The target is the FeS assembly SUF system protein of a Lentisphaeria bacterium.

Target sequence: MITKKQEAVEVEEEIVLTKEGLYDVIRPVIDPDIGISIVDLGLIYDILIEDSGMIEVEMTMTTPACPYGPQLVGEVEYMLRQTKGVTDVHVEIVWDPPWSIDKMDEATRLNLGLDL

Starting nanobody, numbered sequentially rather than by an antibody scheme: QVQLVETGGGSVQAGDSLTLSCAASERLSSFLVMGWYRQVPGKEREPVAALLIANDITNYADSVEGRFTISRDNAKNTMYLRMSSLKPEDTAVYYCAAISRRDPLFEIRYWGQGTQVTVSS

Folding the sequences together gives this model.
Amino acid sequence: MITKKQEAVEVEEEIVLTKEGLYDVIRPVIDPDIGISIVDLGLIYDILIEDSGMIEVEMTMTTPACPYGPQLVGEVEYMLRQTKGVTDVHVEIVWDPPWSIDKMDEATRLNLGLDL
Amino acid sequence: QVQLVETGGGSVQAGDSLTLSCAASERLSSFLVMGWYRQVPGKEREPVAALLIANDITNYADSVEGRFTISRDNAKNTMYLRMSSLKPEDTAVYYCAAISRRDPLFEIRYWGQGTQVTVSS
């Protein structure tokens, strides 16, 4: 009797947050002006995962005049907060370096004819 | 069914300027990207300039940057390529192209017929 219970129950479902995984979580977020994922556009400069599960995101916009900044921030926060293992999310809009075409994902640039 | 028509090609001397036009059969806002390509006989068509329609972000091939300028006139459904300081190596057939905003694969679906540009030494 026994043994099967104590162990098979091992806590194997350890939540492992990865930068790549969090990029994939927010990839469905679309820039409403351009119609392309904010990840594929290169609007996400960095995602930092703290030991506590707090997520810090550096993101930018294609232009400072973009009226959709607050909406996109809210969508990123929402998607990340729904991710198991995430305890909090802070998104910072940064303008340095300014966004440029070369920030865009290479495959996306090629498909759009922008890899000049 | 979208149609693109290039005009404005011709023969010029090195150092001259020329402006190409690309008239679209519908509003430019229906496109995601519009651009210019060129082809020399026996070679593949190569990109020259591209315009992201939503916010007018442009990109240029290294060989033309600083000399060529892409622009548009929404009221006329027309995109332009202003070519200055032309060189003999700019001699080619120039095509405009467009990607629809609704294209799920973001592929160029529409091409013009081409217009010849010839630059003599």
């Amino acid at each position: 009797m026994i043994t099967k219970k104590q162990e098979a129950v091992e806590v194997e479902e350890e939540i492992v947050l990865t930068k790549e995984g969090l990029y994939d979580v927010i990839r469905p977020v679309i820039d409403p002006d351009i119609g392309i994922s904010i990840v594929d556009l290169g609007l996400i400069y960095d995602i930092l995962i703290e030991d506590s599960g707090m997520i810090e995101v550096e993101m930018t916009m294609t232009t400072p005049a973009c009226p959709y900044g607050p909406q996109l921030v809210g969508e990123v926060e929402y998607m990340l907060r729904q991710t198991k293992g995430v305890t909090d999310v802070h998104v910072e809009i940064v303008w340095d370096p300014p966004w440029s075409i070369d920030k865009m994902d290479e495959a996306t640039r090629l498909n759009l004819g922008l890899d000049l | 069914q979208v149609q693109l028509v290039e005009t404005g090609g011709g023969s010029v001397q090195a150092g001259d300027s020329l402006t190409l036009s690309c008239a679209a059969s519908e509003r430019l806002s229906s496109f995601l990207v519009m651009g210019w390509y060129r082809q020399v006989p026996g070679k593949e068509r190569e990109p020259v300039a591209a315009l992201l329609i939503a916010n007018d972000i442009t990109n240029y091939a290294d060989s033309v940057e600083g000399r060529f300028t892409i622009s548009r006139d929404n009221a006329k459904n027309t995109m332009y390529l202003r070519m200055s300081s032309l060189k003999p190596e700019d001699t080619a057939v120039y095509y405009c192209a467009a990607i629809s905003r609704r294209d799920p694969l973001f592929e160029i679906r529409y091409w013009g017929q081409g217009t010849q540009v010839t630059v003599s030494s």

All structures, and all judgments of whether a mutation strengthens, weakens or preserves binding, are computed rather than measured.

## Round 1: positions 32 and 33

Together, the CDR1 mutations p.Leu32Phe and p.Val33Ile are predicted to destabilize the complex relative to the starting design, which remains the reference (the best design so far). Originally, both side chains rest against target Leu112, and Leu32 also meets target Ile34. The variant cannot be placed reliably, so crowding by the larger residues is only a conjecture.

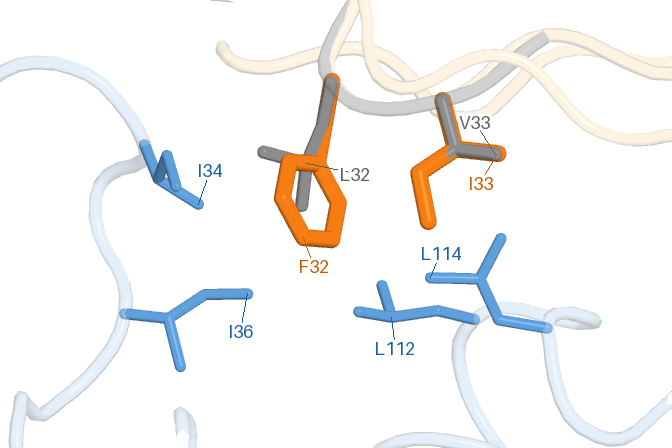
Mutations p.Leu32Phe and p.Val33Ile overlaid on the earlier pose, with old side chains in gray, new ones in orange and target Ile34, Ile36, Leu112 and Leu114 in blue. The close-ups each come from a single predicted structure, whose polar contacts are dashed; the text goes by what most predictions agree on, which may be fewer bonds.

## Round 2: position 55

With p.Asn55Thr in CDR2, predicted affinity is essentially unchanged. Asparagine only grazes target Ile34 and Thr62, whereas threonine settles against Ile34. This small nonpolar contact apparently adds little, and the reference keeps Asn55.

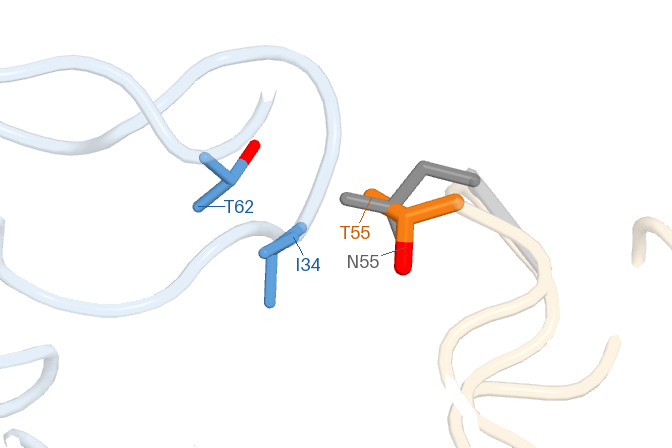
Mutation p.Asn55Thr beside target Ile34 and Thr62.

## Round 3: position 32

The CDR1 mutation p.Leu32Ile is favored by the calculation and enters the reference. Leucine touches target Ile34 and Leu112, while isoleucine in this model retains only Leu112, so the contacts do not explain the gain. Since the residues are isomers, side-chain shape may be responsible.

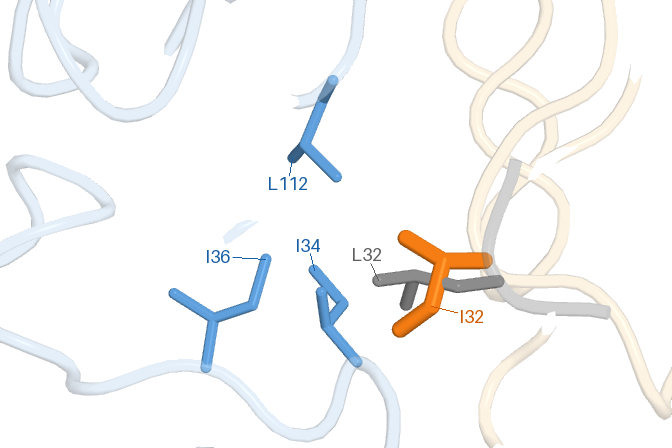
Mutation p.Leu32Ile with target Ile34, Ile36 and Leu112.

## Round 4: position 109

In CDR3, p.Arg109Ile is computed to be unfavorable and is not retained. Arginine lightly brushes the target from Leu110 to Gly113, and the variant has no dependable binding geometry. A long polar side chain may suit this stretch because it can reach backbone carbonyls, to which an isoleucine side chain cannot hydrogen-bond.

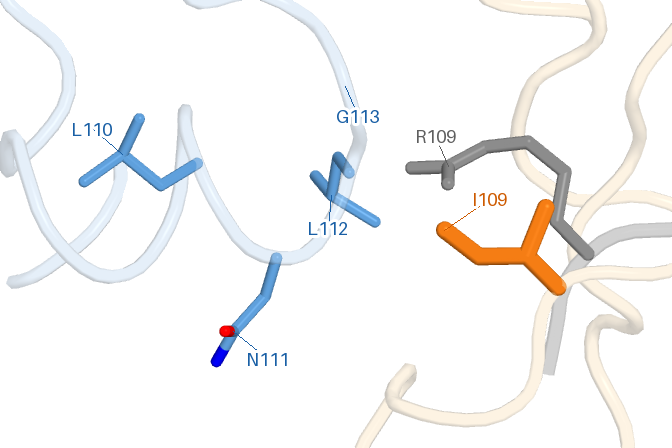
Mutation p.Arg109Ile near target Leu110, Asn111, Leu112 and Gly113.

## Round 5: position 55

On introducing p.Asn55Leu, predicted affinity increases greatly. Asparagine, which in the current reference hydrogen-bonds to target Thr62, gives way to a leucine nestled among target Ile34, Thr62 and Trp99. Burial of this largely hydrophobic patch probably outweighs the loss of both the hydrogen bond and a contact between binder Ala54 and target Asp33. Leu55 joins Ile32 in the reference.

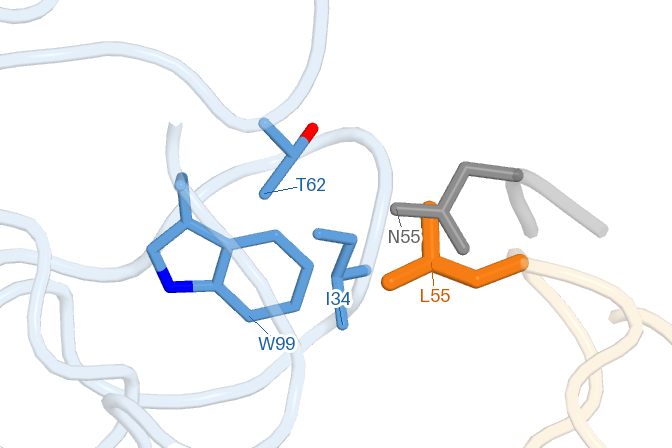
Mutation p.Asn55Leu with target Ile34, Thr62 and Trp99.

## Round 6: position 55

At the same site, p.Leu55Phe is strongly disfavored by the calculation, and leucine stays. The ring preserves leucine's contacts with target Ile34 and Thr62 but misses Trp99. Target Ile34 also loses its contact with binder Ala54 and its backbone hydrogen bond with binder Arg101, suggesting that the bulkier residue displaces neighboring parts of the interface.

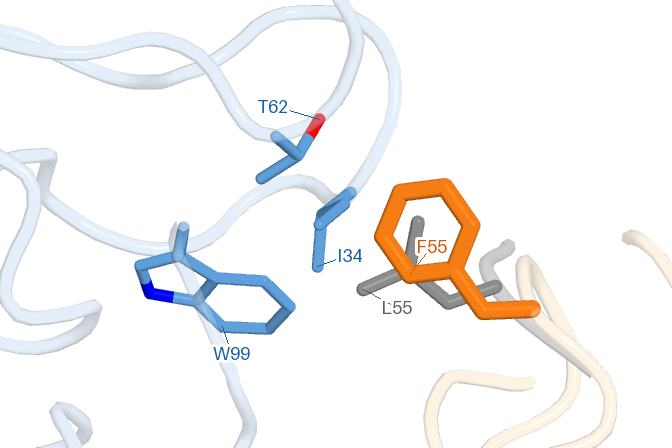
Mutation p.Leu55Phe with target Ile34, Thr62 and Trp99.

## Round 7: position 99

The CDR3 mutation p.Ile99Tyr is computed to be roughly neutral and is not carried forward. Like isoleucine, tyrosine lies against target Leu112, and it also engages target Asn111, hydrogen-bonding to its side chain and backbone. However, binder Ile32 loses contact with target Leu112, which may cancel the benefit.

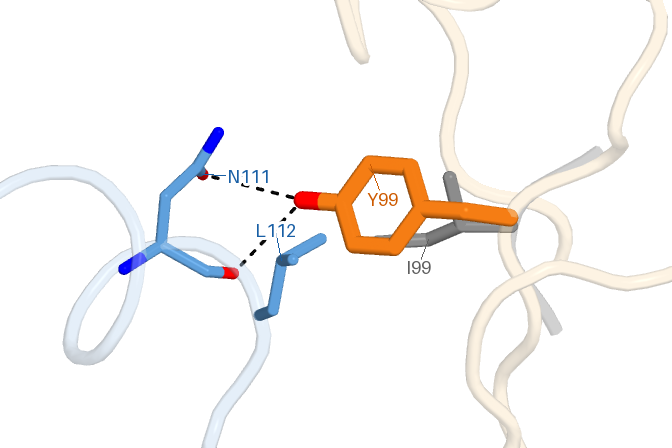
Mutation p.Ile99Tyr beside target Asn111 and Leu112.

## Round 8: positions 33 and 54

When p.Val33Ala in CDR1 is combined with p.Ala54Val in CDR2, predicted affinity decreases, and the reference stands. The shortened residue 33 keeps target Leu112 but loses Leu114, while Val54 adds target Asp33 to the existing Ile34 contact. Binder Ala50 and Asn59 also gain contacts, with target Gly113 and Leu114 respectively. Reduced burial at position 33 or a nonpolar group beside aspartate could be costly, but the effects cannot be separated.

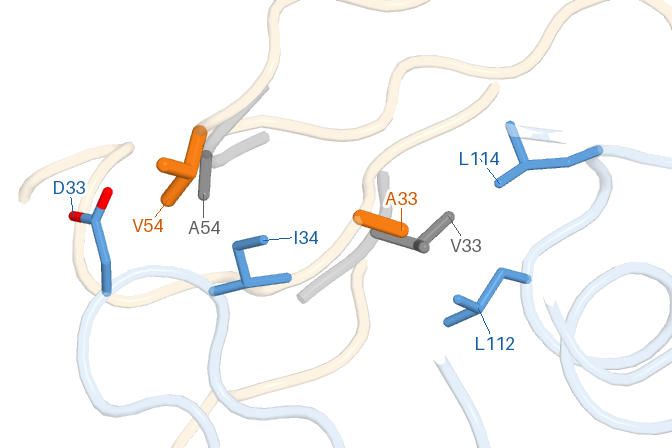
Mutations p.Val33Ala and p.Ala54Val with target Asp33, Ile34, Leu112 and Leu114.

## Round 9: positions 32 and 33

The pair p.Ile32Met and p.Val33Arg is predicted to destabilize the complex severely and is discarded. In the reference, Ile32 is now modelled against target Gly35, Ile36 and Leu112, and Val33 against target Leu112 and Leu114. No trustworthy arrangement emerges for the variant. Placing a charge between leucines is a plausible penalty, although methionine may also contribute.

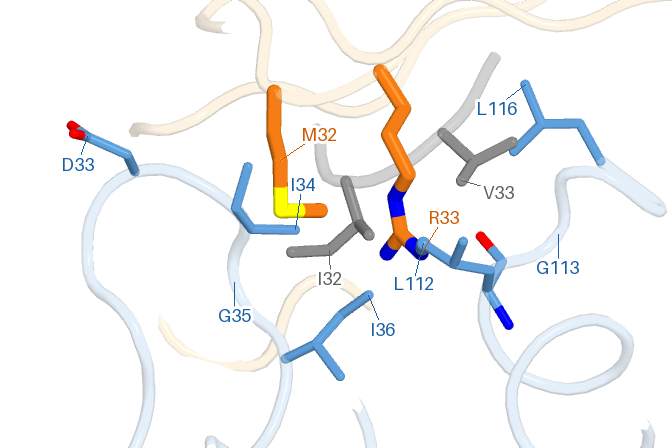
Mutations p.Ile32Met and p.Val33Arg with target Asp33 to Ile36, Leu112, Gly113 and Leu116.

## Round 10: positions 101 and 106

Jointly, p.Arg101Lys and p.Phe106His in CDR3 are predicted to stabilize the complex, and both enter the reference. Arginine hydrogen-bonds to the target backbone at Pro32, Asp33 and Ile34, whereas lysine does so only at Asp33. Histidine trades phenylalanine's nonpolar contacts with target Ile36 and Leu112 for a hydrogen bond to the backbone of target Gly35, preserving its own backbone bond to target Asn111. Binder Asn59 additionally meets target Leu114. The exposed backbone of this target loop may suit a polar partner at position 106, but neither mutation can be credited alone.

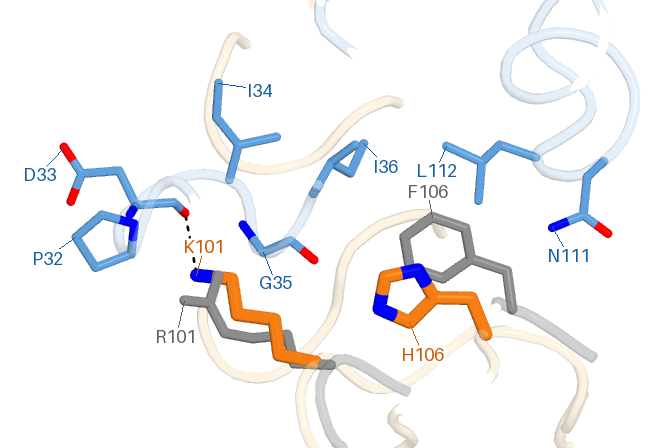
Mutations p.Arg101Lys and p.Phe106His with target Pro32 to Ile36, Asn111 and Leu112.

## Round 11: position 100

Introducing p.Ser100Leu into CDR3 leaves predicted affinity about the same. Neither residue touches the target consistently, so the added hydrophobic surface presumably finds no partner. The reference retains serine.

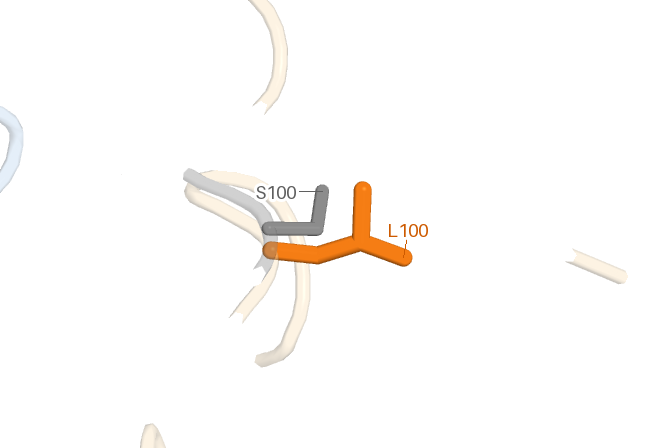
Mutation p.Ser100Leu, with no target residue close enough to be drawn.

## Round 12: position 52

The CDR2 mutation p.Leu52Ile is disfavored by the calculation and is set aside. Both isomers contact target Leu114, leaving the difference unexplained. The exchange that is favorable at binder position 32 evidently does not transfer to every site.

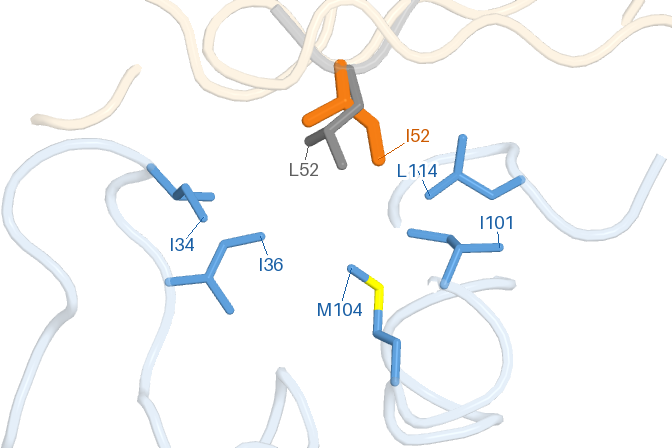
Mutation p.Leu52Ile with target Ile34, Ile36, Ile101, Met104 and Leu114.

## Round 13: position 32

With p.Ile32Phe, predicted affinity decreases sharply, so isoleucine remains. Phenylalanine keeps target Gly35 and Ile36 but exchanges Leu112 for Ile34, and binder Arg109 loses a hydrogen bond to the backbone of target Asn111. The ring may be too large to sit between the target's loop and helix, a reading consistent with round 1.

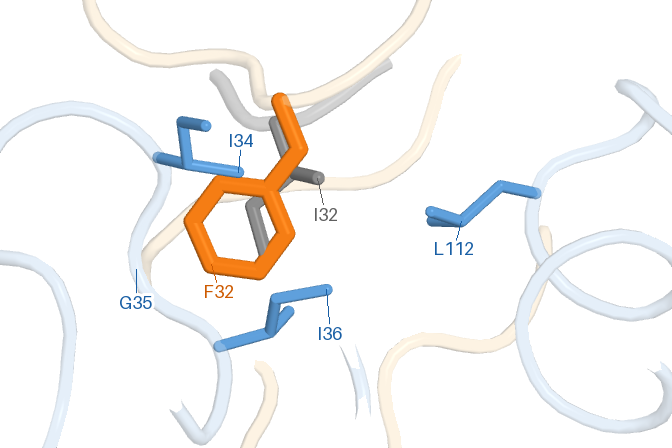
Mutation p.Ile32Phe with target Ile34, Gly35, Ile36 and Leu112.

## Round 14: position 54

For p.Ala54Ser in CDR2, the calculation shows no clear preference, and the reference keeps alanine. Serine maintains the contact with target Ile34 and extends to Asp33. Either small side chain appears to be accommodated.

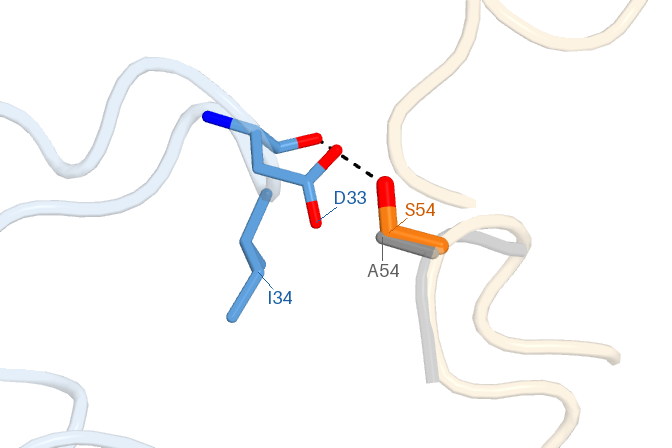
Mutation p.Ala54Ser beside target Asp33 and Ile34.

## Round 15: position 55

The mutation p.Leu55Tyr is computed to be highly unfavorable and is not adopted. Tyrosine retains leucine's contacts with target Ile34, Thr62 and Trp99 and hydrogen-bonds to target Asp31, while binder Ile32 and Leu52 gain contact with target Ile34. However, binder Asn59 no longer rests against target Leu114, and binder His106 loses its bond to target Gly35. As with phenylalanine, an aromatic ring here seems to be accommodated at the expense of interactions elsewhere.

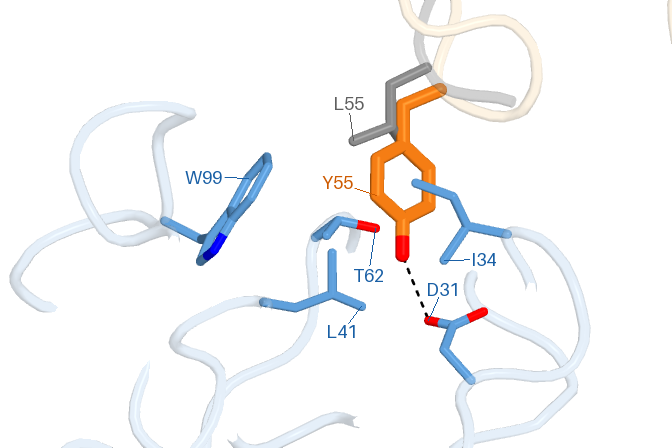
Mutation p.Leu55Tyr with target Asp31, Ile34, Leu41, Thr62 and Trp99.

## Round 16: positions 102 and 105

Combining p.Arg102Asp and p.Leu105Gly in CDR3 has no appreciable effect on predicted affinity, and the reference is unchanged. Neither position makes lasting contact with the target before or after, which probably explains why a charge reversal and the removal of a side chain are tolerated together.

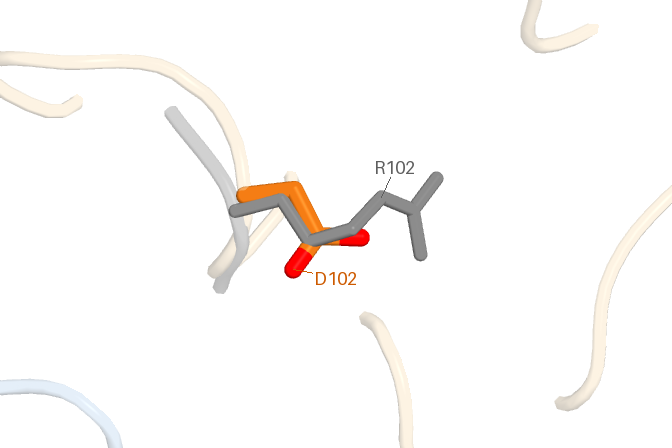
Mutation p.Arg102Asp, with no target residue near enough to be shown.

## The resulting design

The best design carries p.Leu32Ile, p.Asn55Leu, p.Arg101Lys and p.Phe106His. It is strongly favored by the calculation over the starting nanobody, and its interface is modelled with confidence.

Final sequence: QVQLVETGGGSVQAGDSLTLSCAASERLSSFIVMGWYRQVPGKEREPVAALLIALDITNYADSVEGRFTISRDNAKNTMYLRMSSLKPEDTAVYYCAAISKRDPLHEIRYWGQGTQVTVSS

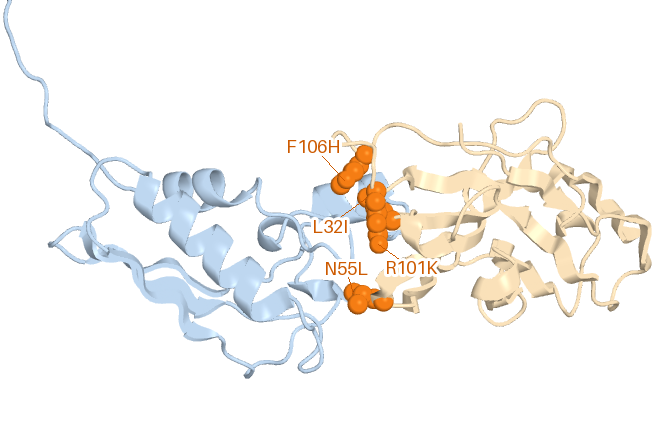
The whole final complex, with the target in pale blue, the binder in pale orange and side chains that differ from the start as orange spheres.

The predictions favor a binder that covers the target's hydrophobic residues with aliphatic side chains of well-matched shape. The clearest preferences are for leucine at position 55, against target Ile34, Thr62 and Trp99, and isoleucine at position 32, bridging target Gly35, Ile36 and Leu112. Binder Val33 and Ile99 also cover target Leu112, and leucine is preferred to isoleucine at position 52, beside target Leu114. Binder Pro47, Ala50 and Ile57 extend this surface but remain untested.

The polar contacts of the favored design are directed at the target backbone: binder Asn59, Lys101, His106 and Arg109 hydrogen-bond to target Leu114, Asp33, Gly35 and Asn111, respectively. Of these, Lys101 and His106 are supported only as a pair. Binder position 54 accepts alanine or serine, position 99 tolerates tyrosine, and the mutations tried at 100, 102 and 105 matter little.

The calculations argue against aromatic rings at binder positions 32 and 55, against isoleucine at 109 and, less certainly because it is never mutated alone, against replacing Val33. An extra hydrogen bond or contact does not reliably raise predicted affinity, particularly when existing interactions are lost in making it.